Interviewer: The target is methionine--tRNA ligase, with this sequence: MITIEDFVKVELKTGKVLEAQRVEKSNKLIVMKVDTGEERQIVAGIGKAYTPEELVGRTIVVVTNLEPAKLMGVESNGMLLAASDEEGNLAVITPEKEIKAGARVK

The starting nanobody, numbered sequentially rather than by an antibody scheme, is: QWQLVESGGGLVQAGGSLRLSCTASGFTVKNRIFGWYRQTAGNEREWVAFILDNGALNYADSVKGRFTISRDNAKNTVYLQMNSLKPEDTAVYYCATLDVYPRIRYSWGQGTPVTVSS

A model of the two together, with the target as the first chain:
Amino acid sequence: MITIEDFVKVELKTGKVLEAQRVEKSNKLIVMKVDTGEERQIVAGIGKAYTPEELVGRTIVVVTNLEPAKLMGVESNGMLLAASDEEGNLAVITPEKEIKAGARVK
Amino acid sequence: QWQLVESGGGLVQAGGSLRLSCTASGFTVKNRIFGWYRQTAGNEREWVAFILDNGALNYADSVKGRFTISRDNAKNTVYLQMNSLKPEDTAVYYCATLDVYPRIRYSWGQGTPVTVSS
């Protein structure tokens, strides 16, 4: 069990996907430019479930206070939220209603 | 417990060759993303070569044509064959594997030093 004090350490914001493309030669990796109130690059292993084209324009939920990660010179500054089940289905988490990019998620 | 152990480093003259090994325990190397990185004092680690989960190979421009990454599933080992070594290849070489979901997360070996004398 965690406390509410543990949860509030995680910074969550809505983010609009401005651009998306596959990392060269990768089936799994998509690199995205995301507006979370500030522009950031996110690399996510969702490419078997999503194409770059269907991500552009979508609003997603992003953890914005993670340490950066790099792969082959490509930096990732955040983590999108996705759900996965035991059957291997994967779904990116999105607001049910329209909301501006950079809104705080609680 | 997952572990990566590098070996094969040492001192070699310019123009020589070394083969680095990265042996995994606690998990298999098959269908995983592996990379070799190198680091000189006072600098960030720089990527050298990757073998992707589908077997695709990527090399940094500075080593292309001289270095080869490969995977031996039977020995649970990833290799870096380094040919035509130059003094600027002197570094500590690190093996890493990475997970990409939910985010990029590296698991590193401890490194093996390589010194290339002129």
């Amino acid at each position: 069990m965690i406390t509410i004090e543990d949860f509030v350490k995680v910074e969550l914001k809505t983010g609009k996907v401005l651009e998306a493309q596959r990392v060269e030669k990768s089936n799994k990796l998509i690199v995205m430019k995301v507006d979370t109130g500030e522009e950031r690059q996110i690399v996510a292993g969702i490419g078997k479930a999503y194409t770059p084209e269907e991500l552009v324009g979508r609003t997603i939920v992003v953890v914005t206070n993670l340490e950066p990660a790099k792969l082959m010179g490509v930096e990732s500054n955040g983590m999108l939220l996705a759900a996965s089940d035991e059957e291997g289905n994967l779904a990116v988490i999105t607001p049910e209603k329209e909301i501006k990019a950079g809104a705080r998620v609680k | 417990q997952w572990q990566l152990v590098e070996s094969g480093g040492g001192l070699v003259q310019a123009g020589g060759s070394l083969r680095l090994s990265c042996t995994a325990s606690g998990f298999t190397v098959k269908n995983r993303i592996f990379g070799w990185y190198r680091q000189t004092a006072g600098n960030e680690r720089e990527w050298v070569a990757f073998i992707l989960d589908n077997g695709a190979l990527n090399y940094a421009d500075s080593v292309k044509g001289r270095f080869t990454i490969s995977r031996d599933n039977a020995k649970n080992t990833v290799y870096l064959q380094m040919n035509s070594l130059k003094p600027e290849d002197t570094a500590v070489y690190y093996c890493a594997t990475l997970d990409v979901y939910p985010r990029i997360r590296y698991s590193w070996g401890q490194g093996t030093p390589v010194t290339v004398s002129s």

Designer: Every structure and change in binding described here is computed, not measured.

Interviewer: The first trial changes binder Asn58 to Trp in CDR2. The asparagine hydrogen-bonds to target Lys25 and rests against Met72. What happens?

Designer: It underperforms the starting design in silico. The variant cannot be placed reliably on the target, so I can only infer that the bulky indole fits poorly here.

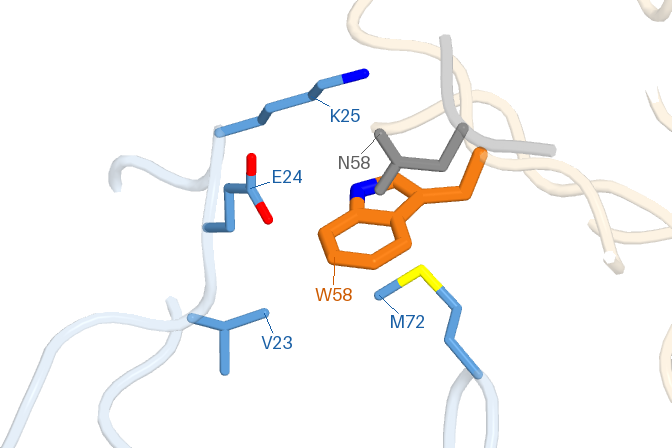
Binder Asn58 to Trp near target Lys25 and Met72, with the old side chain gray, the new one orange and target residues blue. Only one of the repeated predictions is pictured each time, with dashes for its possible hydrogen bonds; a bond that most other predictions lack is treated as absent in the text.

Interviewer: What about Tyr106 to Phe in CDR3? The tyrosine lies against target Lys70 and hydrogen-bonds to its backbone.

Designer: That is predicted to weaken binding, and the pose is uncertain. Phenylalanine keeps the ring but lacks the hydroxyl, which suggests the hydrogen bond matters.

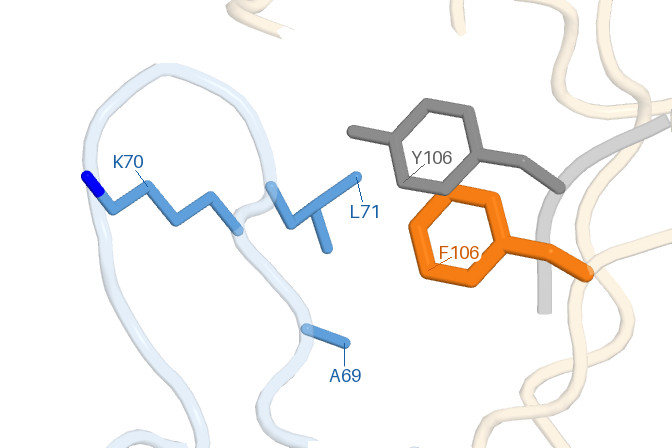
Binder Tyr106 to Phe beside target Ala69, Lys70 and Leu71.

Interviewer: Next, binder Asn58 to Trp comes with Tyr101 to Trp and Ile104 to Phe in CDR3. Tyr101 hydrogen-bonds to the target's Ala82 backbone and touches Leu90, while Ile104 meets target Val43 and Ala69.

Designer: The combination underperforms in silico, with no dependable structure. The larger aromatics may crowd the interface, but their effects cannot be separated.

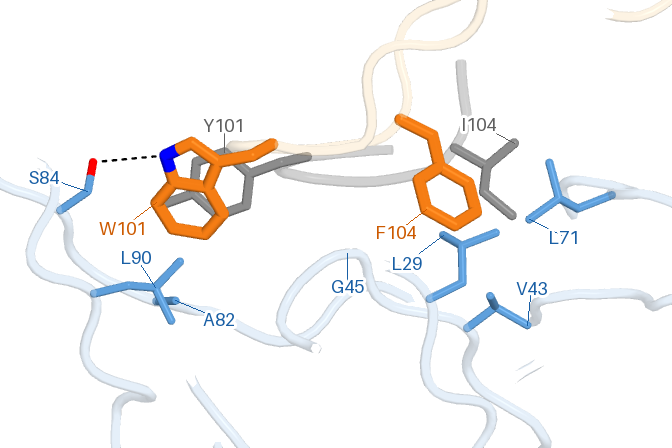
Binder Tyr101 to Trp and Ile104 to Phe among target Val43, Ala82 and Leu90.

Interviewer: And Asn54 to Ser in CDR2, with Ile104 to Ala? Asn54 hydrogen-bonds to the backbone of target Lys25, and Ile104 covers target Val43 and Ala69.

Designer: Binding is predicted to weaken. The new contacts are unclear, though serine may fall short of that backbone, and alanine may leave a hydrophobic gap.

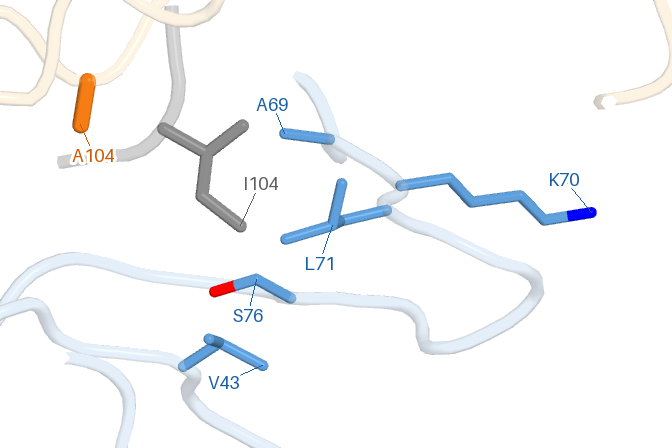
Binder Ile104 to Ala, overlaid on the earlier pose, near target Val43 and Ala69.

Interviewer: How does binder Tyr101 to Asn fare, where the tyrosine meets target Ala82 and Leu90?

Designer: It underperforms in silico, and no clear binding mode emerges. A short polar amide probably cannot replace a ring against these nonpolar side chains.

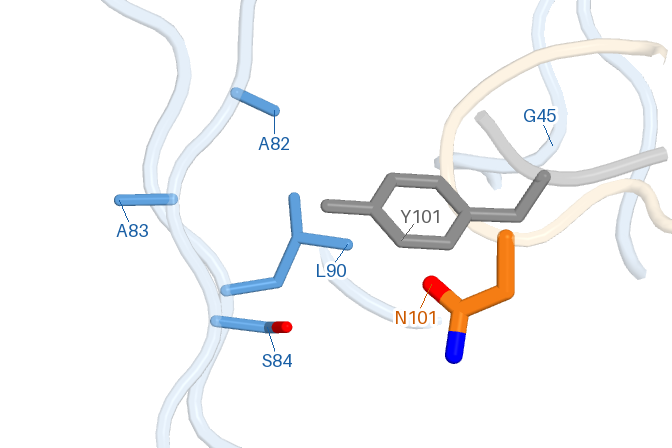
Binder Tyr101 to Asn near target Ala82, Ser84 and Leu90.

Interviewer: Now take Ala56 to Gly and Asn58 to Tyr in CDR2, with Arg103 to Tyr in CDR3. On the target, the alanine touches Lys25, the asparagine Lys25 and Met72, and the arginine Met79.

Designer: Together they outperform the starting design in silico, and this variant becomes the incumbent. Gly56 makes a backbone-to-backbone hydrogen bond with target Lys25. Tyr58 keeps target Met72 but loses the bond to Lys25, and Tyr103 lies against target Met79.

Elsewhere, binder Asn31, Ile33 and Asp53 gain contacts with target Lys28, Leu29 and Ser26, respectively. Binder Asp53 loses its salt bridge to target Lys28, while binder Leu52 loses its packing and Asn54 its hydrogen bond with target Lys25. Glycine's flexibility may let CDR2 resettle, but no single mutation can take the credit.

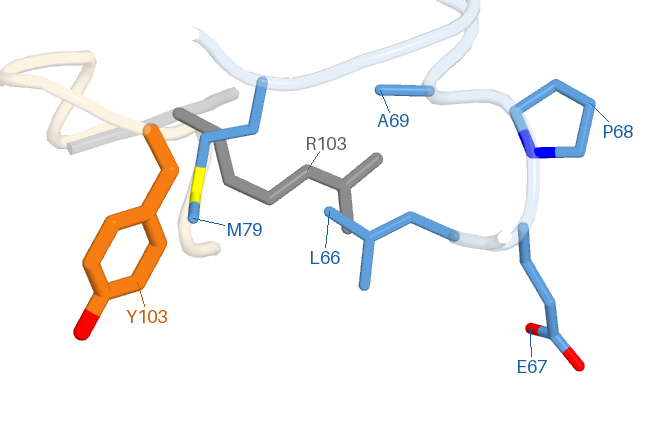
Binder Arg103 to Tyr beside target Leu66, Ala69 and Met79.

Interviewer: What of binder Asp53 to Tyr, Asn54 to Ser and Pro102 to His? Asp53 hydrogen-bonds to target Ser26 and the backbone of Asn27 and Lys28. Asn54 rests on target Ser26 and Asn27, and Pro102, in CDR3, grazes target Leu80.

Designer: They are predicted to weaken binding sharply. There is no trustworthy pose, but losing the carboxylate that holds this target loop is a plausible contributor.

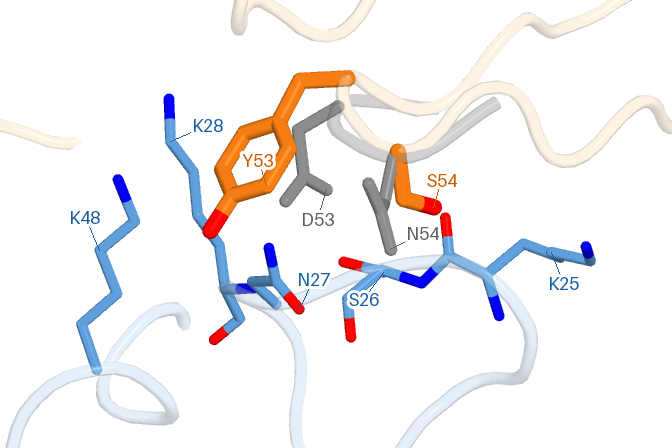
Binder Asp53 to Tyr and Asn54 to Ser, overlaid on the earlier pose, near target Ser26, Asn27 and Lys28.

Interviewer: Then comes Gly55 to Pro in CDR2, where the glycine only brushes target Lys25.

Designer: This is predicted to strengthen binding and is carried forward. Proline also only brushes that lysine, so its own contacts do not explain the gain. Farther away, binder Tyr103 gains a hydrogen bond to the target's Ser76 backbone and contact with Gly78. Proline restricts backbone motion and may hold CDR2 in a useful shape.

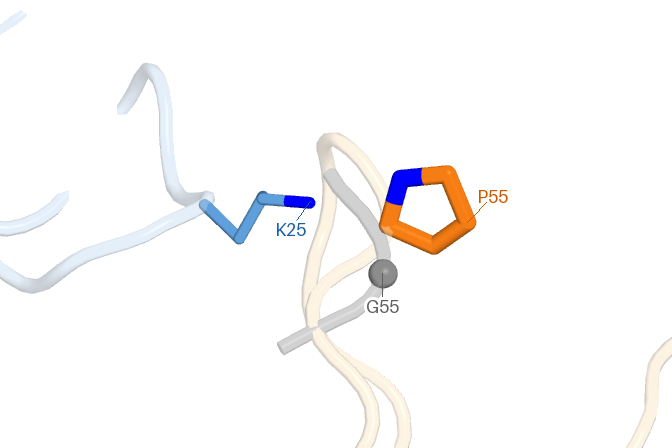
Binder Gly55 to Pro beside target Lys25.

Interviewer: How about binder Tyr58 to Asn with Tyr101 to Phe? Tyr58 now hydrogen-bonds to the target's Glu24 backbone and touches Met72. Tyr101 sits against target Ala82, Ser84 and Leu90, hydrogen-bonding to Ser84 and the Ala82 backbone.

Designer: The pair outperforms the incumbent in silico, and both mutations stay. The restored Asn58 touches target Met72, while Phe101 nestles against target Ile46, Ala82 and Leu90. Those hydrogen bonds are gone, so this largely nonpolar patch may suit a plain ring, although either mutation could drive the gain.

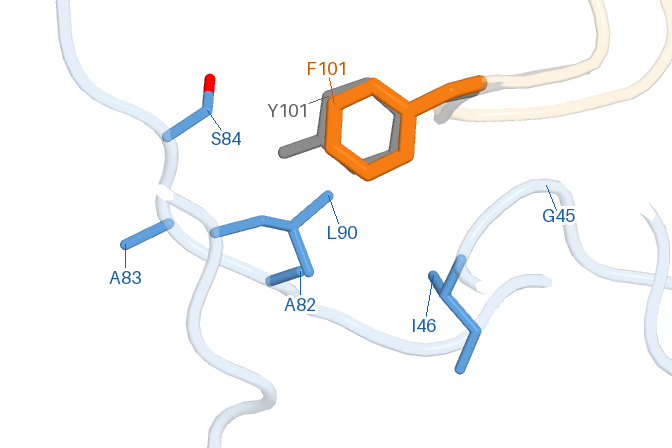
Binder Tyr101 to Phe among target Ile46, Ala82, Ser84 and Leu90.

Interviewer: And binder Asn58 to Asp, where the asparagine rests on target Met72?

Designer: It underperforms by a wide margin in silico. Aspartate still reaches that methionine, and binder Tyr103 gains packing with target Ser76. However, binder Gly56 loses its backbone bond to target Lys25, and binder Asn54 loses contact with target Lys25 and Ser26. The size hardly changes, so the added negative charge probably unsettles CDR2.

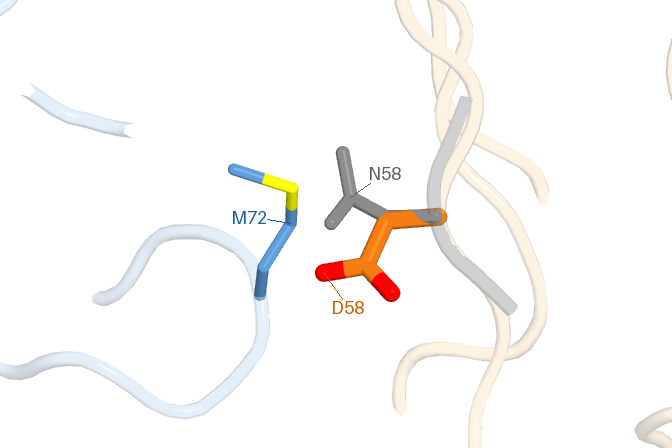
Binder Asn58 to Asp beside target Met72.

Interviewer: What does Phe50 to Pro do in CDR2? The ring lies against target Leu71 and Met72.

Designer: Predicted binding weakens greatly, and the complex is poorly defined. Proline removes a broad hydrophobic surface and may also distort the binder's backbone.

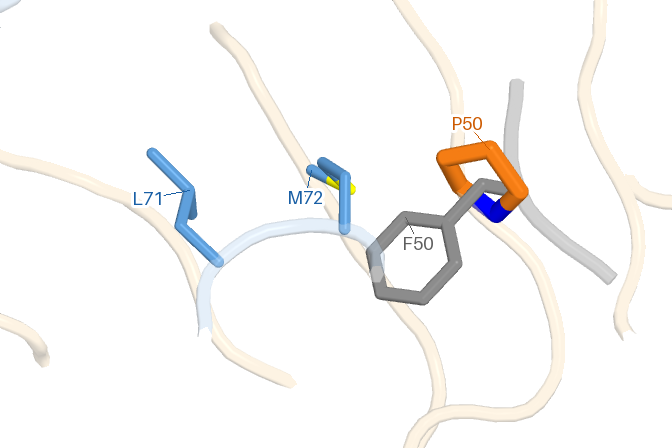
Binder Phe50 to Pro beside target Leu71 and Met72.

Interviewer: Another trial combines binder Phe50 to Tyr, Pro55 to Leu and Tyr106 to Val. On the target, the phenylalanine covers Leu71 and Met72, the proline grazes Lys25, and the tyrosine bonds to the Lys70 backbone.

Designer: This set heavily underperforms in silico. Tyr50 keeps the same partners and binder Ile104 gains target Leu71, but neither Leu55 nor Val106 holds a stable contact. Losing the Tyr106 hydrogen bond or proline's rigidity could explain it, though a cost from Tyr50 remains possible.

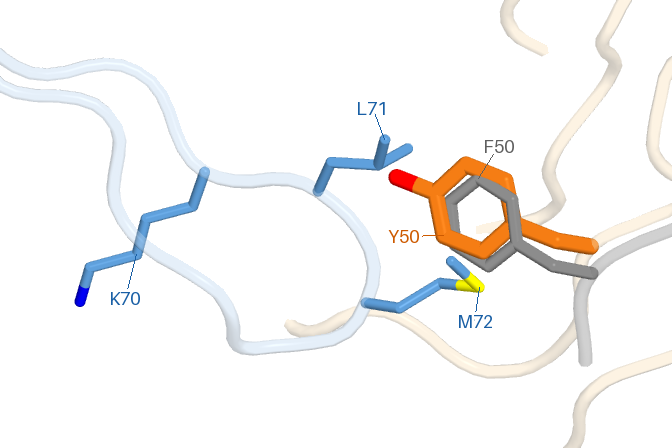
Binder Phe50 to Tyr near target Lys70, Leu71 and Met72.

Interviewer: Consider Ile33 to Arg in CDR1 and Leu52 to Val in CDR2. Ile33 touches target Leu29, and Leu52 spans target Ser26 and Met72.

Designer: They are expected to weaken binding substantially. The placement is uncertain, but arginine would bring charge to a nonpolar contact, and valine may be too short to span the same gap.

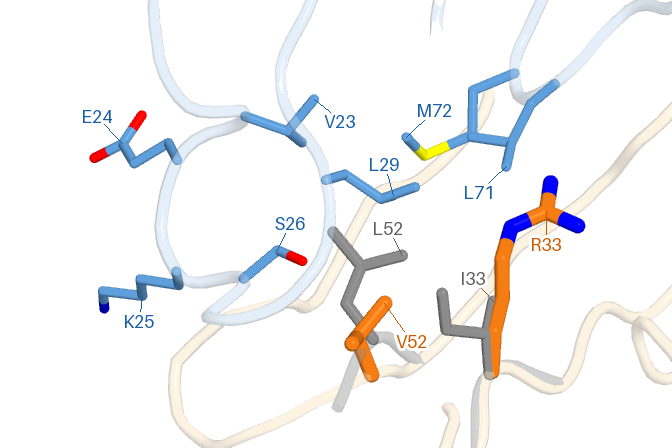
Binder Ile33 to Arg and Leu52 to Val, overlaid on the earlier pose, near target Ser26, Leu29 and Met72.

Interviewer: What about binder Tyr103 to Leu alone? The tyrosine now contacts target Leu66, Ala69, Gly78 and Met79, and hydrogen-bonds to the backbone of Glu67 and Ser76.

Designer: Leucine underperforms in silico. It keeps only target Met79, which suggests that hydrophobicity is not enough without the ring's reach and the hydroxyl's bonding.

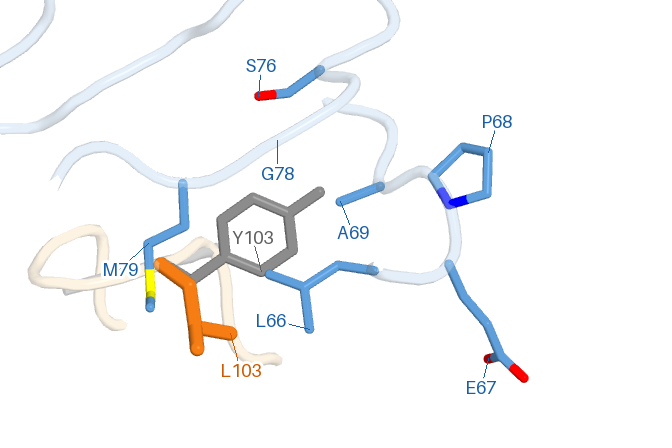
Binder Tyr103 to Leu near target Leu66, Glu67, Ser76 and Met79.

Interviewer: And binder Gly56 to Trp, Asn58 to Phe and Tyr103 to Ile? On the target, the glycine bonds to the Lys25 backbone, the asparagine touches Met72, and the tyrosine occupies the site around Leu66 and Met79.

Designer: In silico, the variant underperforms severely and finds no convincing orientation. Tryptophan may disfavor a backbone shape that glycine allows, and isoleucine cannot make tyrosine's side-chain hydrogen bonds.

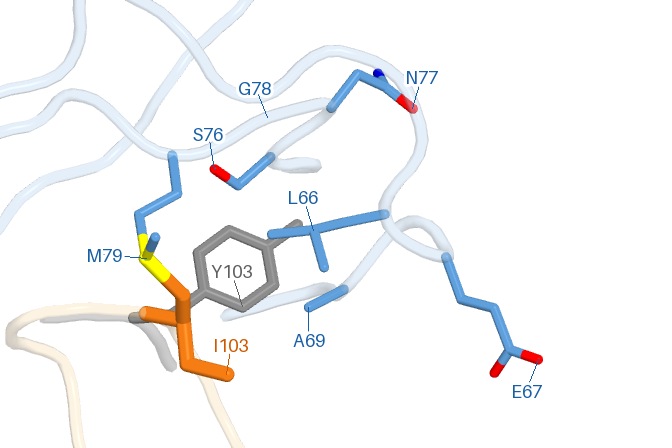
Binder Tyr103 to Ile among target Leu66, Ala69, Ser76 and Met79.

Interviewer: How do Tyr103 to Met and Ile104 to His fare in CDR3? Tyr103 occupies that same site, and Ile104 covers target Val43 and Ala69.

Designer: The prediction is that they weaken binding markedly, with the new contacts unresolved. Methionine lacks both ring and hydroxyl, and histidine may be too polar for the neighboring patch.

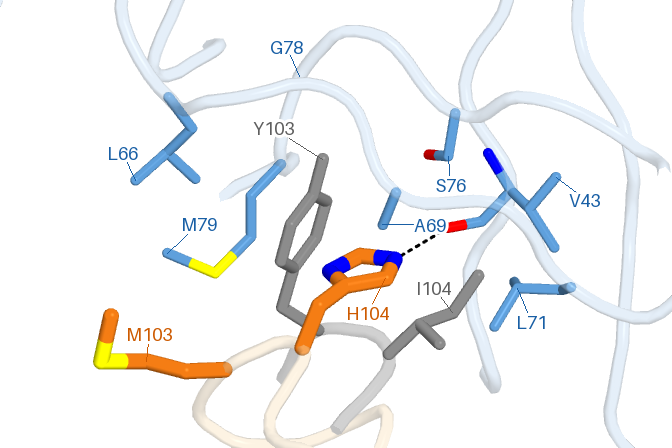
Binder Tyr103 to Met and Ile104 to His near target Val43, Ala69 and Met79.

Interviewer: Take Leu52 to Ser in CDR2, with Leu98 to Lys and Pro102 to Trp in CDR3. Leu52 meets target Ser26 and Met72, Leu98 meets target Leu71, and Pro102 now rests on target Met79.

Designer: These greatly underperform the incumbent in silico. Without a reliable pose the cause is open, but polar side chains probably spoil the leucines' hydrophobic contacts, and tryptophan may reshape or crowd the loop.

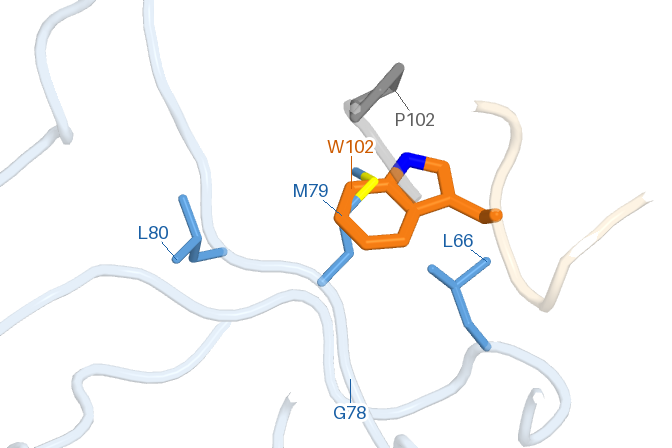
Binder Pro102 to Trp, overlaid on the earlier pose, near target Met79 and Leu80.

Interviewer: Which design comes out best overall?

Designer: The one carrying Gly55 to Pro, Ala56 to Gly, Tyr101 to Phe and Arg103 to Tyr, with position 58 back at asparagine. It far outperforms the start in silico, and its interface is modelled with moderate confidence.

Its sequence is: QWQLVESGGGLVQAGGSLRLSCTASGFTVKNRIFGWYRQTAGNEREWVAFILDNPGLNYADSVKGRFTISRDNAKNTVYLQMNSLKPEDTAVYYCATLDVFPYIRYSWGQGTPVTVSS

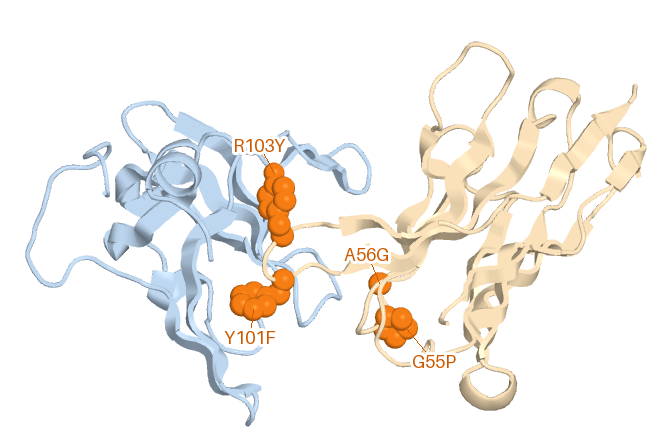
The whole final complex, with the target pale blue, the binder pale orange and side chains that differ from the start as orange spheres.

Interviewer: So what does this target want from a binder?

Designer: In CDR3, the predictions favor nonpolar packing combined with hydrogen bonds to the target's backbone. That means Phe101 against target Ile46, Ala82 and Leu90, Tyr103 reaching target Glu67 and Ser76, and Tyr106 reaching target Lys70. Ile104 covers target Val43 and Ala69, while Val100, never varied, bonds through its backbone to target Gly45.

They also favor keeping hydrophobic cover over target Leu71 and Met72, supplied by binder Trp47, Phe50, Leu52 and Leu98, with binder Ile33 over target Leu29. Along the target loop from Lys25 to Lys28, the favored CDR2 has small polar Asp53 and Asn54 followed by Pro55 and Gly56, although several of these preferences rest on combined mutations.

On the binder, the predictions argue against aspartate or tryptophan at 58, proline at 50, a small polar residue at 101, an aliphatic replacement at 103, and removing the hydroxyl at 106.